# Designing a minibinder against a uracil-DNA glycosylase-like protein

A polar surface is difficult to bind, because each group buried at the interface must recover the hydrogen bonds it made with water. The site studied here, on a uracil-DNA glycosylase-like domain-containing protein from Lactobacillaceae, posed this problem with its largely polar and charged loops. No binder was made or assayed, and all structures and outcomes were computed.

Target sequence: MRNPKFNSMDSWAIWDIPDTDLTNKTPDERQKLFGDNYQPNHSPSEKLNKDLDAKLKSSKYVIAGMNPGNAASEQPVEPFSNFHGAKKSADYRLAAALYGTEIWGSFMTDVSSTIESKSDKVKITQNDVEKFENHLDELGIPDDVTIIALGTKTFDALNKFAKRDVKKIYHYSRSNGWWKAERVHGQIEDILNK

Starting binder: MTEEEVAEKLMNIILKYAKKEAKKLGISEKSIEDALDILSESELAEKLFDEIEKEVNEDEDSDSNEIIKKYMEDGLIGKVIDFLVKILKEREQ

Predicted complex (target, then binder):
Amino acid sequence: MRNPKFNSMDSWAIWDIPDTDLTNKTPDERQKLFGDNYQPNHSPSEKLNKDLDAKLKSSKYVIAGMNPGNAASEQPVEPFSNFHGAKKSADYRLAAALYGTEIWGSFMTDVSSTIESKSDKVKITQNDVEKFENHLDELGIPDDVTIIALGTKTFDALNKFAKRDVKKIYHYSRSNGWWKAERVHGQIEDILNK
Amino acid sequence: MTEEEVAEKLMNIILKYAKKEAKKLGISEKSIEDALDILSESELAEKLFDEIEKEVNEDEDSDSNEIIKKYMEDGLIGKVIDFLVKILKEREQ
């Protein structure tokens, strides 16, 4: 049963971790291992501790996507399954980039509730950003967290309208040839060194 | 041949055209990176990668150059490049 204060877009940046030594791997090698280990339709719920209120209140980062895709309207009732679908969605790329950083485990959600797989048709409004930030406030997430926008389009809207600090990483879409594990590693290092 | 190999070759072609257009327009390399990122979430980019996945899965011995040639000839890659150029121009306004 879903916690009443969470919505269907809400999730967490927590994935299955490869059962192998990652300490000597390059970003590209880590990304491959996370992809090979990826289990479709896994759920963050099984990896969360029981005190979600404490976790939310101690947040340093929130990860924000633009909107749920069409698959979100068809998904089963597992809590926090947004962002954790098929391997084709390529979210293992994000998992590999975040693992080992303090961003891993952060609350993760979408800015717009518009269900659309064709994100070039989605337009994030000021009202969408205000609702998004009100949702964070209602969850008890601090005003001083850094919002990490997934992709440039989401970043542009959040950077324009959000009150909280906003940083960007490139979107992990499988069709994003600009997603290079080493490049995104650099973006994450920059965020961590504010 | 893999999906990644075809995708890498396509990205290099797209990047070549993006750099040429950016130079003509006085656009920074940062803007090219952002435009490619926006493109990656578009319907056209999804369609292109769905088609590549199908071709690779139907014939494991496929030559990546033949796949790219097919999509150059049917105009799909051209549409993706046109959309990228549109994104580049819109972001400079």
């Amino acid at each position: 049963m879903r916690n009443p204060k969470f919505n269907s877009m809400d999730s967490w940046a927590i994935w299955d971790i490869p059962d192998t030594d990652l300490t000597n791997k390059t970003p590209d090698e880590r990304q491959k291992l996370f992809g090979d280990n990826y289990q479709p339709n896994h759920s963050p719920s099984e990896k969360l501790n029981k005190d979600l209120d404490a976790k939310l209140k101690s947040s340093k980062y929130v990860i924000a996507g633009m909107n749920p895709g069409n698959a979100a309207s068809e998904q089963p009732v597992e809590p926090f399954s947004n962002f954790h679908g098929a391997k084709k969605s390529a979210d293992y790329r994000l998992a590999a980039a975040l693992y080992g950083t303090e961003i891993w485990g952060s609350f993760m959600t979408d800015v717009s509730s518009t269900i659309e797989s064709k994100s070039d048709k989605v337009k994030i409004t000021q009202n969408d950003v205000e609702k998004f930030e009100n949702h964070l406030d209602e969850l008890g997430i601090p005003d001083d967290v850094t919002i990490i926008a997934l992709g440039t389009k989401t970043f542009d809207a959040l950077n324009k309208f959000a009150k909280r600090d906003v940083k960007k990483i490139y979107h992990y879409s499988r069709s994003n040839g600009w997603w290079k594990a080493e490049r995104v590693h650099g973006q994450i290092e920059d965020i961590l060194n504010k | 041949m893999t999906e990644e190999e075809v995708a890498e070759k396509l990205m290099n072609i797209i990047l070549k055209y993006a750099k040429k257009e950016a130079k003509k327009l006085g656009i920074s390399e940062k803007s090219i990176e952002d435009a490619l990122d926006i493109l990656s979430e578009s319907e056209l980019a999804e369609k292109l990668f769905d088609e590549i996945e199908k071709e690779v899965n139907e014939d494991e011995d496929s030559d990546s150059n033949e796949i790219i040639k097919k999509y150059m000839e049917d105009g799909l890659i051209g549409k993706v490049i046109d959309f990228l150029v549109k994104i580049l121009k819109e972001r400079e306004q």

The 93-residue helical binder met the site mainly through helices 2 and 3. Each candidate was built from, and compared with, the best design so far, termed the reference.

## 1. Binder positions 7 and 49

Phenylalanine in place of Ala7, with tyrosine in place of Phe49, boosted predicted affinity. In helix 1, Phe7 reached the target's Ser175, with which alanine had made no lasting contact. In helix 3, Tyr49 still lay against Ser175 and also met the target's Arg174. The added packing may have outweighed the salt bridges lost elsewhere, and both substitutions were carried forward.

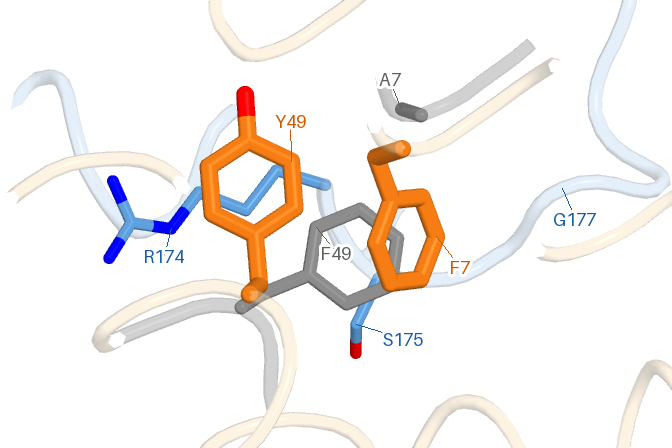
Phe7 and Tyr49 near the target's Arg174, Ser175 and Gly177, with old side chains gray, new ones orange and target residues blue. These views use one predicted model apiece and draw its polar contacts as dashes; the text counts only contacts that most of the models share.

## 2. Binder positions 7 and 49

Histidine in place of both Phe7 and Tyr49 was predicted to be unfavorable for binding. His7 lost the target's Ser175, whereas His49 kept its packing and gained hydrogen bonds to the target's Arg174. These may not have repaid the cost of desolvating a polar ring, although the two substitutions could not be separated.

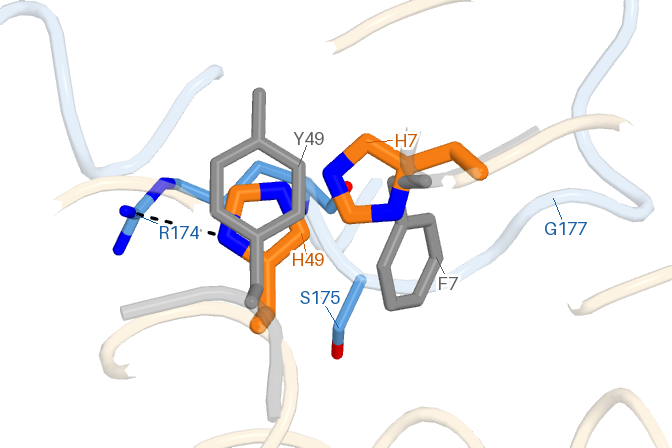
His7 and His49 near the target's Arg174, Ser175 and Gly177.

## 3. Binder positions 37 and 91

Carrying asparagine in place of Asp37 and valine in place of Arg91, the modelled complex appeared far less stable than the reference. From helix 2, Asp37 had hydrogen-bonded to the target's Thr152 and Asn176 and to the backbone of Thr152 and His171. Asn37 merely rested against the target's Trp178, suggesting that a neutral amide could not replace the carboxylate. Val91, in helix 5, also forfeited a salt bridge to the target's Asp156.

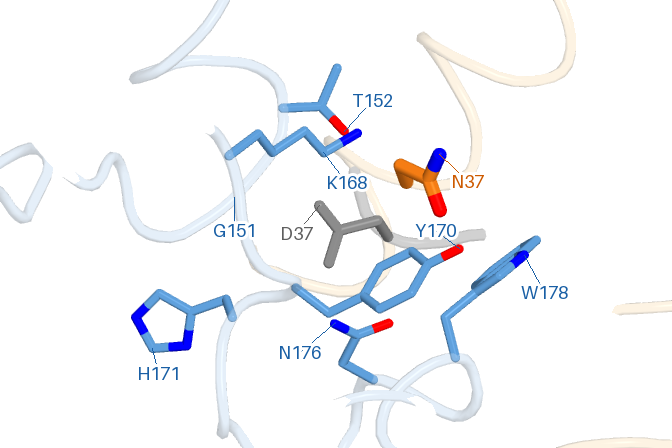
Asn37 with the target's Thr152, His171, Asn176 and Trp178.

## 4. Binder positions 7 and 43

Glutamine in place of Phe7, with phenylalanine in place of Glu43, had no appreciable effect on predicted binding. Gln7 lost the target's Ser175. At the start of helix 3, Phe43 stayed against the target's Lys118, giving up both a salt bridge to Lys121 and an approach to the like-charged Asp120. These electrostatic changes may have cancelled.

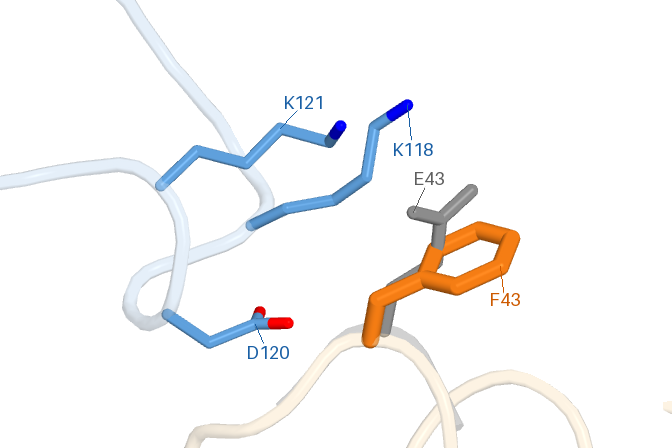
Phe43 beside the target's Lys118, Asp120 and Lys121.

## 5. Binder position 40

Glycine in place of Ser40 seemed to help binding in the prediction. This helix 2 residue lost its hydrogen bond and packing with the target's Asn176 but kept its backbone hydrogen bonds to Ser173 and Ser175. The binder's Leu15 also gained contact with the target's Trp178. Removing the side chain plausibly let the helix settle more easily against the loop, and Gly40 was retained.

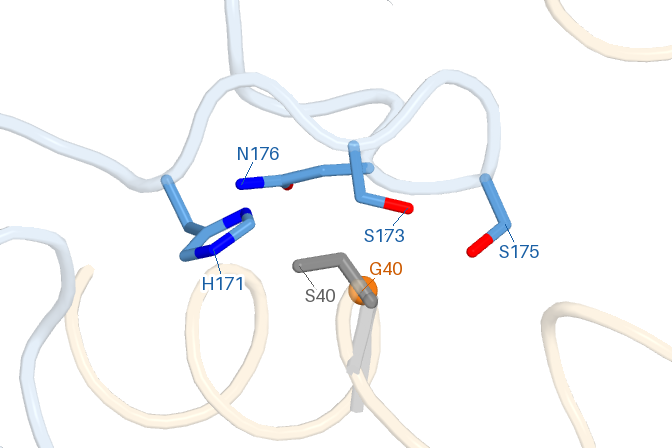
Gly40 beside the target's His171, Ser173, Ser175 and Asn176.

## 6. Binder position 41

Glutamine in place of Glu41 left predicted affinity essentially intact. At the end of helix 2, Gln41 preserved the hydrogen bond and packing with the target's His171, though it engaged Ser119 less fully. The charge therefore appeared dispensable when shape and hydrogen bonding were conserved. The reference kept Glu41.

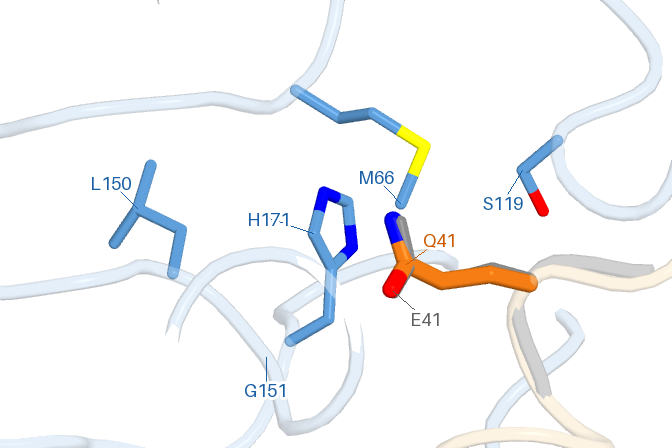
Gln41 near the target's Ser119 and His171.

## 7. Binder positions 19 and 71

Arginine in place of Lys19, with leucine in place of Tyr71, was computed to be favorable for binding. Neither position, in helices 1 and 4 respectively, touched the target consistently before or after. The contacts did not explain the gain, which may have arisen within the binder's fold. Both substitutions entered the reference.

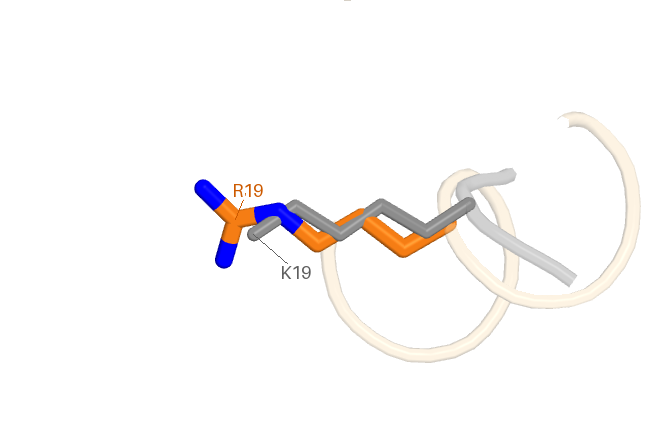
Arg19, with no target residue close enough to be drawn.

## 8. Binder positions 7 and 49

With alanine in place of Phe7 and phenylalanine in place of Tyr49, the predicted complex appeared about as stable as the reference. Ala7 lost the target's Ser175, but Phe49 packed against both Arg174 and Ser175 and bonded to Arg174 through its backbone. Since this reversed the first candidate without evident cost, the earlier benefit apparently depended on the surrounding sequence. The reference was unchanged.

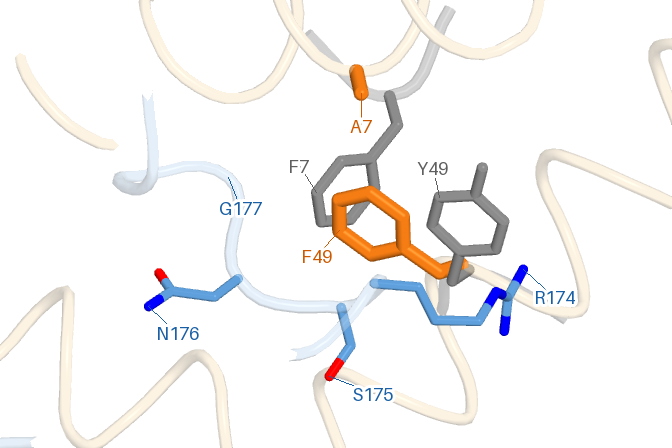
Ala7 and Phe49 near the target's Arg174, Ser175 and Gly177.

## 9. Binder positions 33 and 46

Isoleucine in place of Glu33, with serine in place of Glu46, had no clear effect on modelled binding. In helix 2, Ile33 exchanged a hydrogen bond to the target's Tyr170 for packing and stayed against Trp178. In helix 3, Ser46 still touched the target's Lys118 but lost the salt bridge to Arg174 and the hydrogen bond to Ser175. Either these polar contacts mattered little or the new packing compensated.

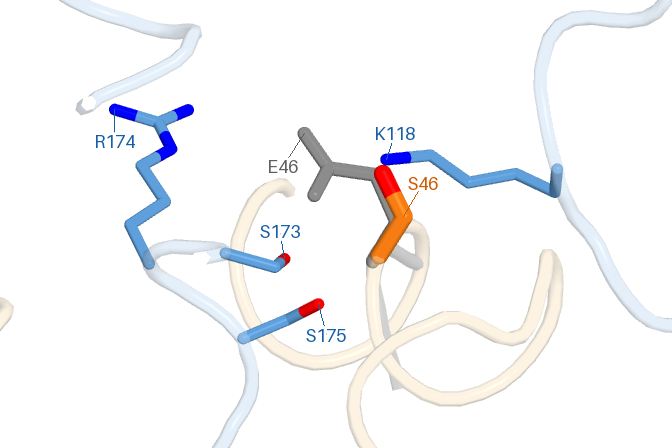
Ser46 near the target's Lys118, Arg174 and Ser175.

## 10. Binder positions 37 and 43

Glutamate in place of Asp37, with alanine in place of Glu43, seemed to hurt predicted binding severely. Glu37 kept the bonds to the target's Thr152 and His171 and gained a salt bridge to Lys168, but lost Asn176. Ala43 no longer held the target, and the binder's Glu41 loosened from the target's Ser119. As position 43 had already tolerated losing its charge, the extra methylene at 37 was the likelier cause.

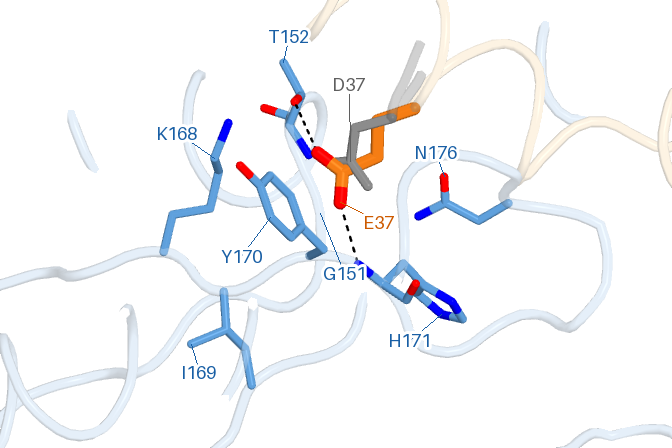
Glu37 with the target's Thr152, Lys168, His171 and Asn176.

## 11. Binder positions 33 and 42

Serine in place of Glu33, with tyrosine in place of Ser42, greatly compromised predicted affinity. No reliable binding arrangement emerged, so new contacts could not be assigned. Glu33 had engaged the target's Tyr170 and Trp178, while Ser42, in the loop between helices 2 and 3, had rested against the target's Asp120. A bulky ring may not have fitted there, but this remained conjecture.

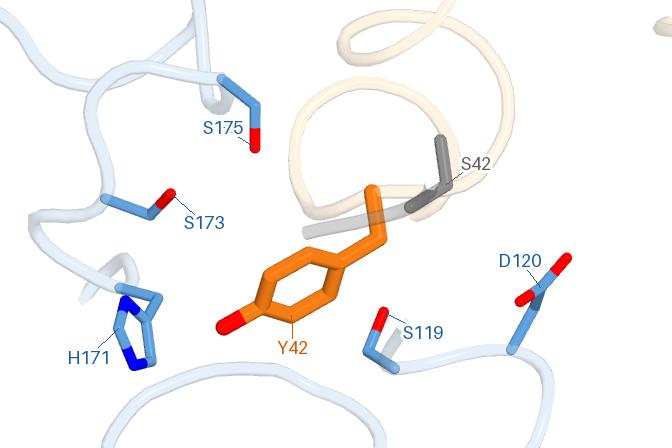
Tyr42 with the target's Ser119, Asp120 and His171.

## 12. Binder positions 30 and 41

Arginine in place of Lys30, with methionine in place of Glu41, was predicted to be strongly unfavorable, and the binder could not be placed with confidence. Arginine preserved the positive charge that, in helix 2, had lain near the target's Lys168. Methionine, unlike glutamine, lacked a polar end suited to bonding with the target's His171, a possible but unproven explanation.

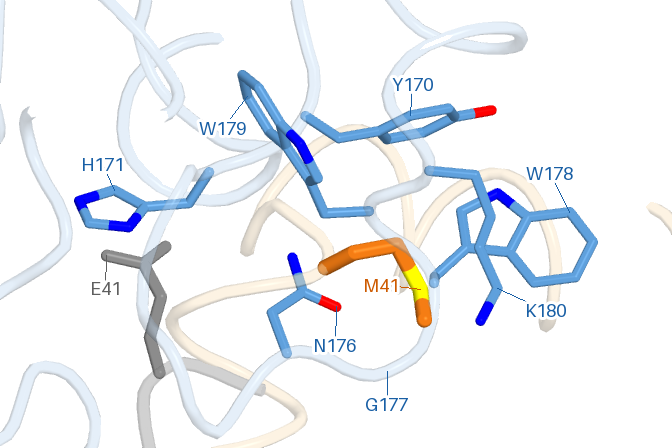
Met41, with the variant laid onto the earlier design's pose, near the target's Tyr170, His171 and Asn176.

## 13. Binder positions 37 and 38

Bearing leucine in place of Asp37 and histidine in place of Ile38, the computed complex appeared much less stable than the reference. The binder shifted, and Leu37 lay against the target's Tyr170 and Trp179, with only its backbone bonded to Asn176. His38 scarcely grazed the target's Thr152 and Tyr170, whereas isoleucine had packed against Thr152 and Lys153. Losing the carboxylate probably removed an anchor, though histidine may have contributed.

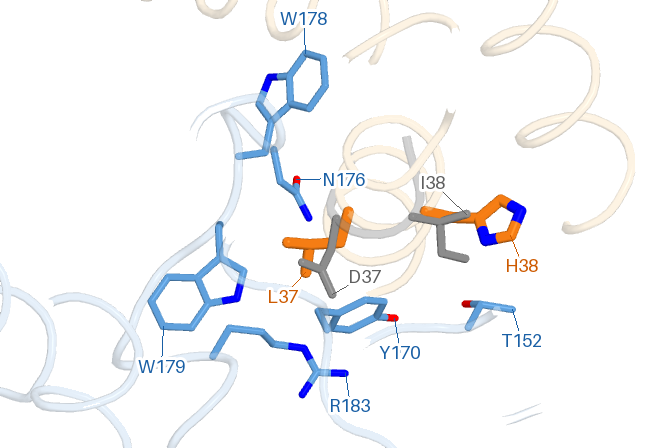
Leu37 and His38, with the old binder laid onto the new pose, near the target's Thr152, Tyr170, Asn176 and Trp179.

## 14. Binder positions 33 and 43

Alanine in place of Glu33, with aspartate in place of Glu43, made little predicted difference. Ala33 lost the hydrogen bond to the target's Tyr170 but still touched Trp178. Asp43 lost the salt bridge to the target's Lys121 while remaining against Lys118 and near Asp120. Neither glutamate appeared essential.

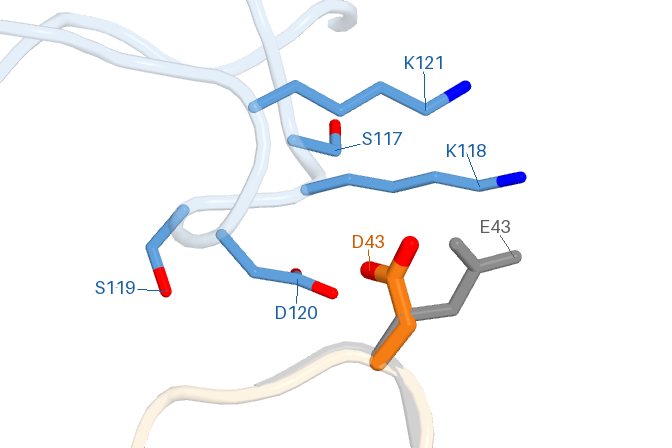
Asp43 beside the target's Lys118, Asp120 and Lys121.

## 15. Binder positions 40 and 43

Serine in place of Gly40, with alanine in place of Glu43, seemed to weaken modelled binding. Ser40 regained its contacts with the target's Asn176, and Ala43 still touched the target's Lys118 but could not pair with Lys121. The binder's Glu46 also lost the target's Lys118 and Ser175. The result agreed with the earlier preference for glycine, although a cost from alanine could not be excluded.

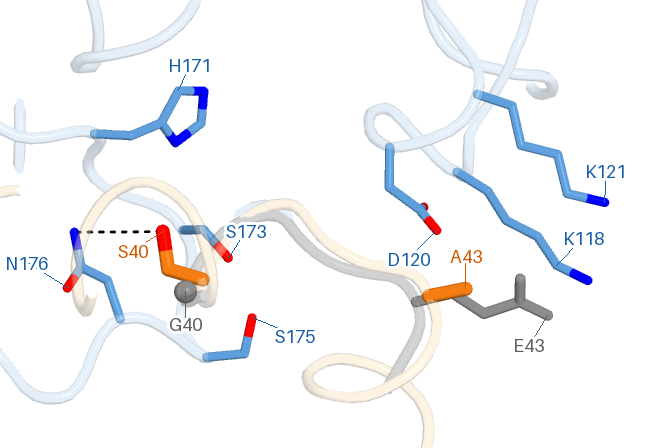
Ser40 and Ala43 with the target's Lys118, Lys121, Ser173 and Asn176.

## 16. Binder positions 38 and 50

Methionine in place of Ile38, with glutamate in place of Asp50, largely spared predicted affinity. Met38 kept hydrophobic contact with the target's Thr152 but not with Lys153. In helix 3, Glu50 only brushed the target's Arg174, with which aspartate had formed a salt bridge. Both lost contacts were apparently expendable.

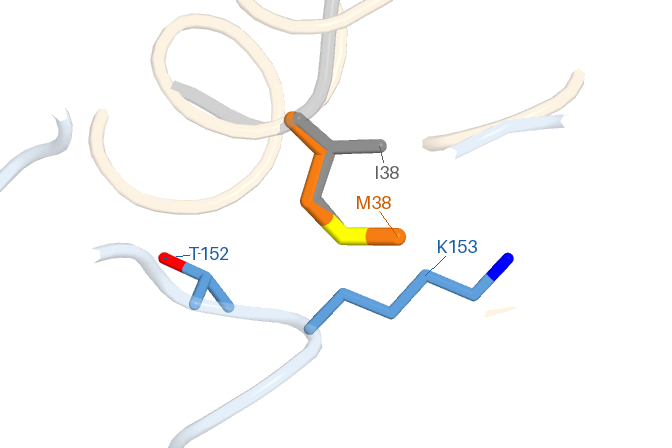
Met38 beside the target's Thr152 and Lys153.

## 17. Binder position 43

Aspartate in place of Glu43 was predicted to be neutral for binding. The shorter residue retained only its packing against the target's Lys118, and the binder's Glu41 and Ser42 lost contacts with the target's Ser119 and Asp120. Made alone, this substitution supported the inference that the salt bridge to the target's Lys121 contributed little.

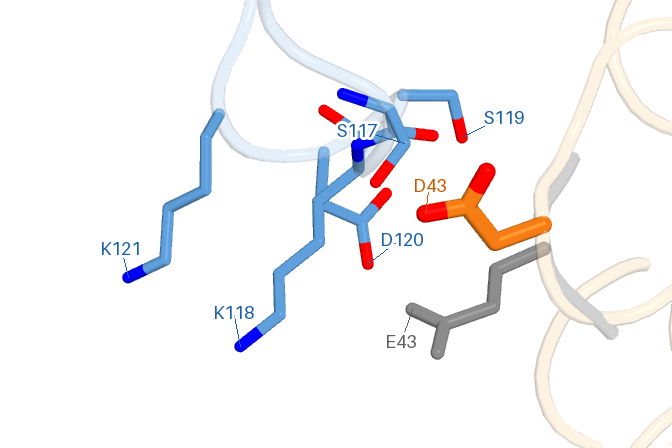
Asp43 near the target's Lys118, Ser119, Asp120 and Lys121.

## The final design and the preferences of the site

Candidate 7 was the best overall, carrying Phe7, Arg19, Gly40, Tyr49 and Leu71. It was predicted to bind far better than the starting design, through a confidently modelled interface.

Final binder: MTEEEVFEKLMNIILKYARKEAKKLGISEKSIEDALDILGESELAEKLYDEIEKEVNEDEDSDSNEIIKKLMEDGLIGKVIDFLVKILKEREQ

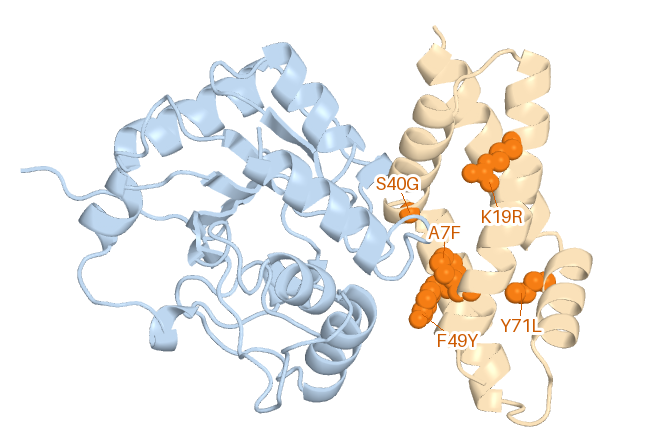
The final complex, with the target pale blue, the binder pale orange and side chains that differ from the start as orange spheres.

The predictions favored an interface centered on helix 2, with a short carboxylate at binder position 37 bonded to the target's Thr152, His171 and Asn176. Every replacement of Asp37 fared far worse, although each accompanied another substitution. The best-isolated preference was for glycine at 40, whose backbone met the target's Ser173 and Ser175. Position 41 accepted glutamate or glutamine against the target's His171, and position 38 isoleucine or methionine against Thr152.

Further out, the models favored tyrosine or phenylalanine at 49, against the target's Arg174 and Ser175, while positions 7, 33, 43, 46 and 50 tolerated change. Additional polar contacts did not by themselves improve predicted binding. The predictions argued against altering Asp37 or restoring serine at 40 and, more tentatively, against methionine at 41, a bulky ring at 42, or histidine at 38 or 49.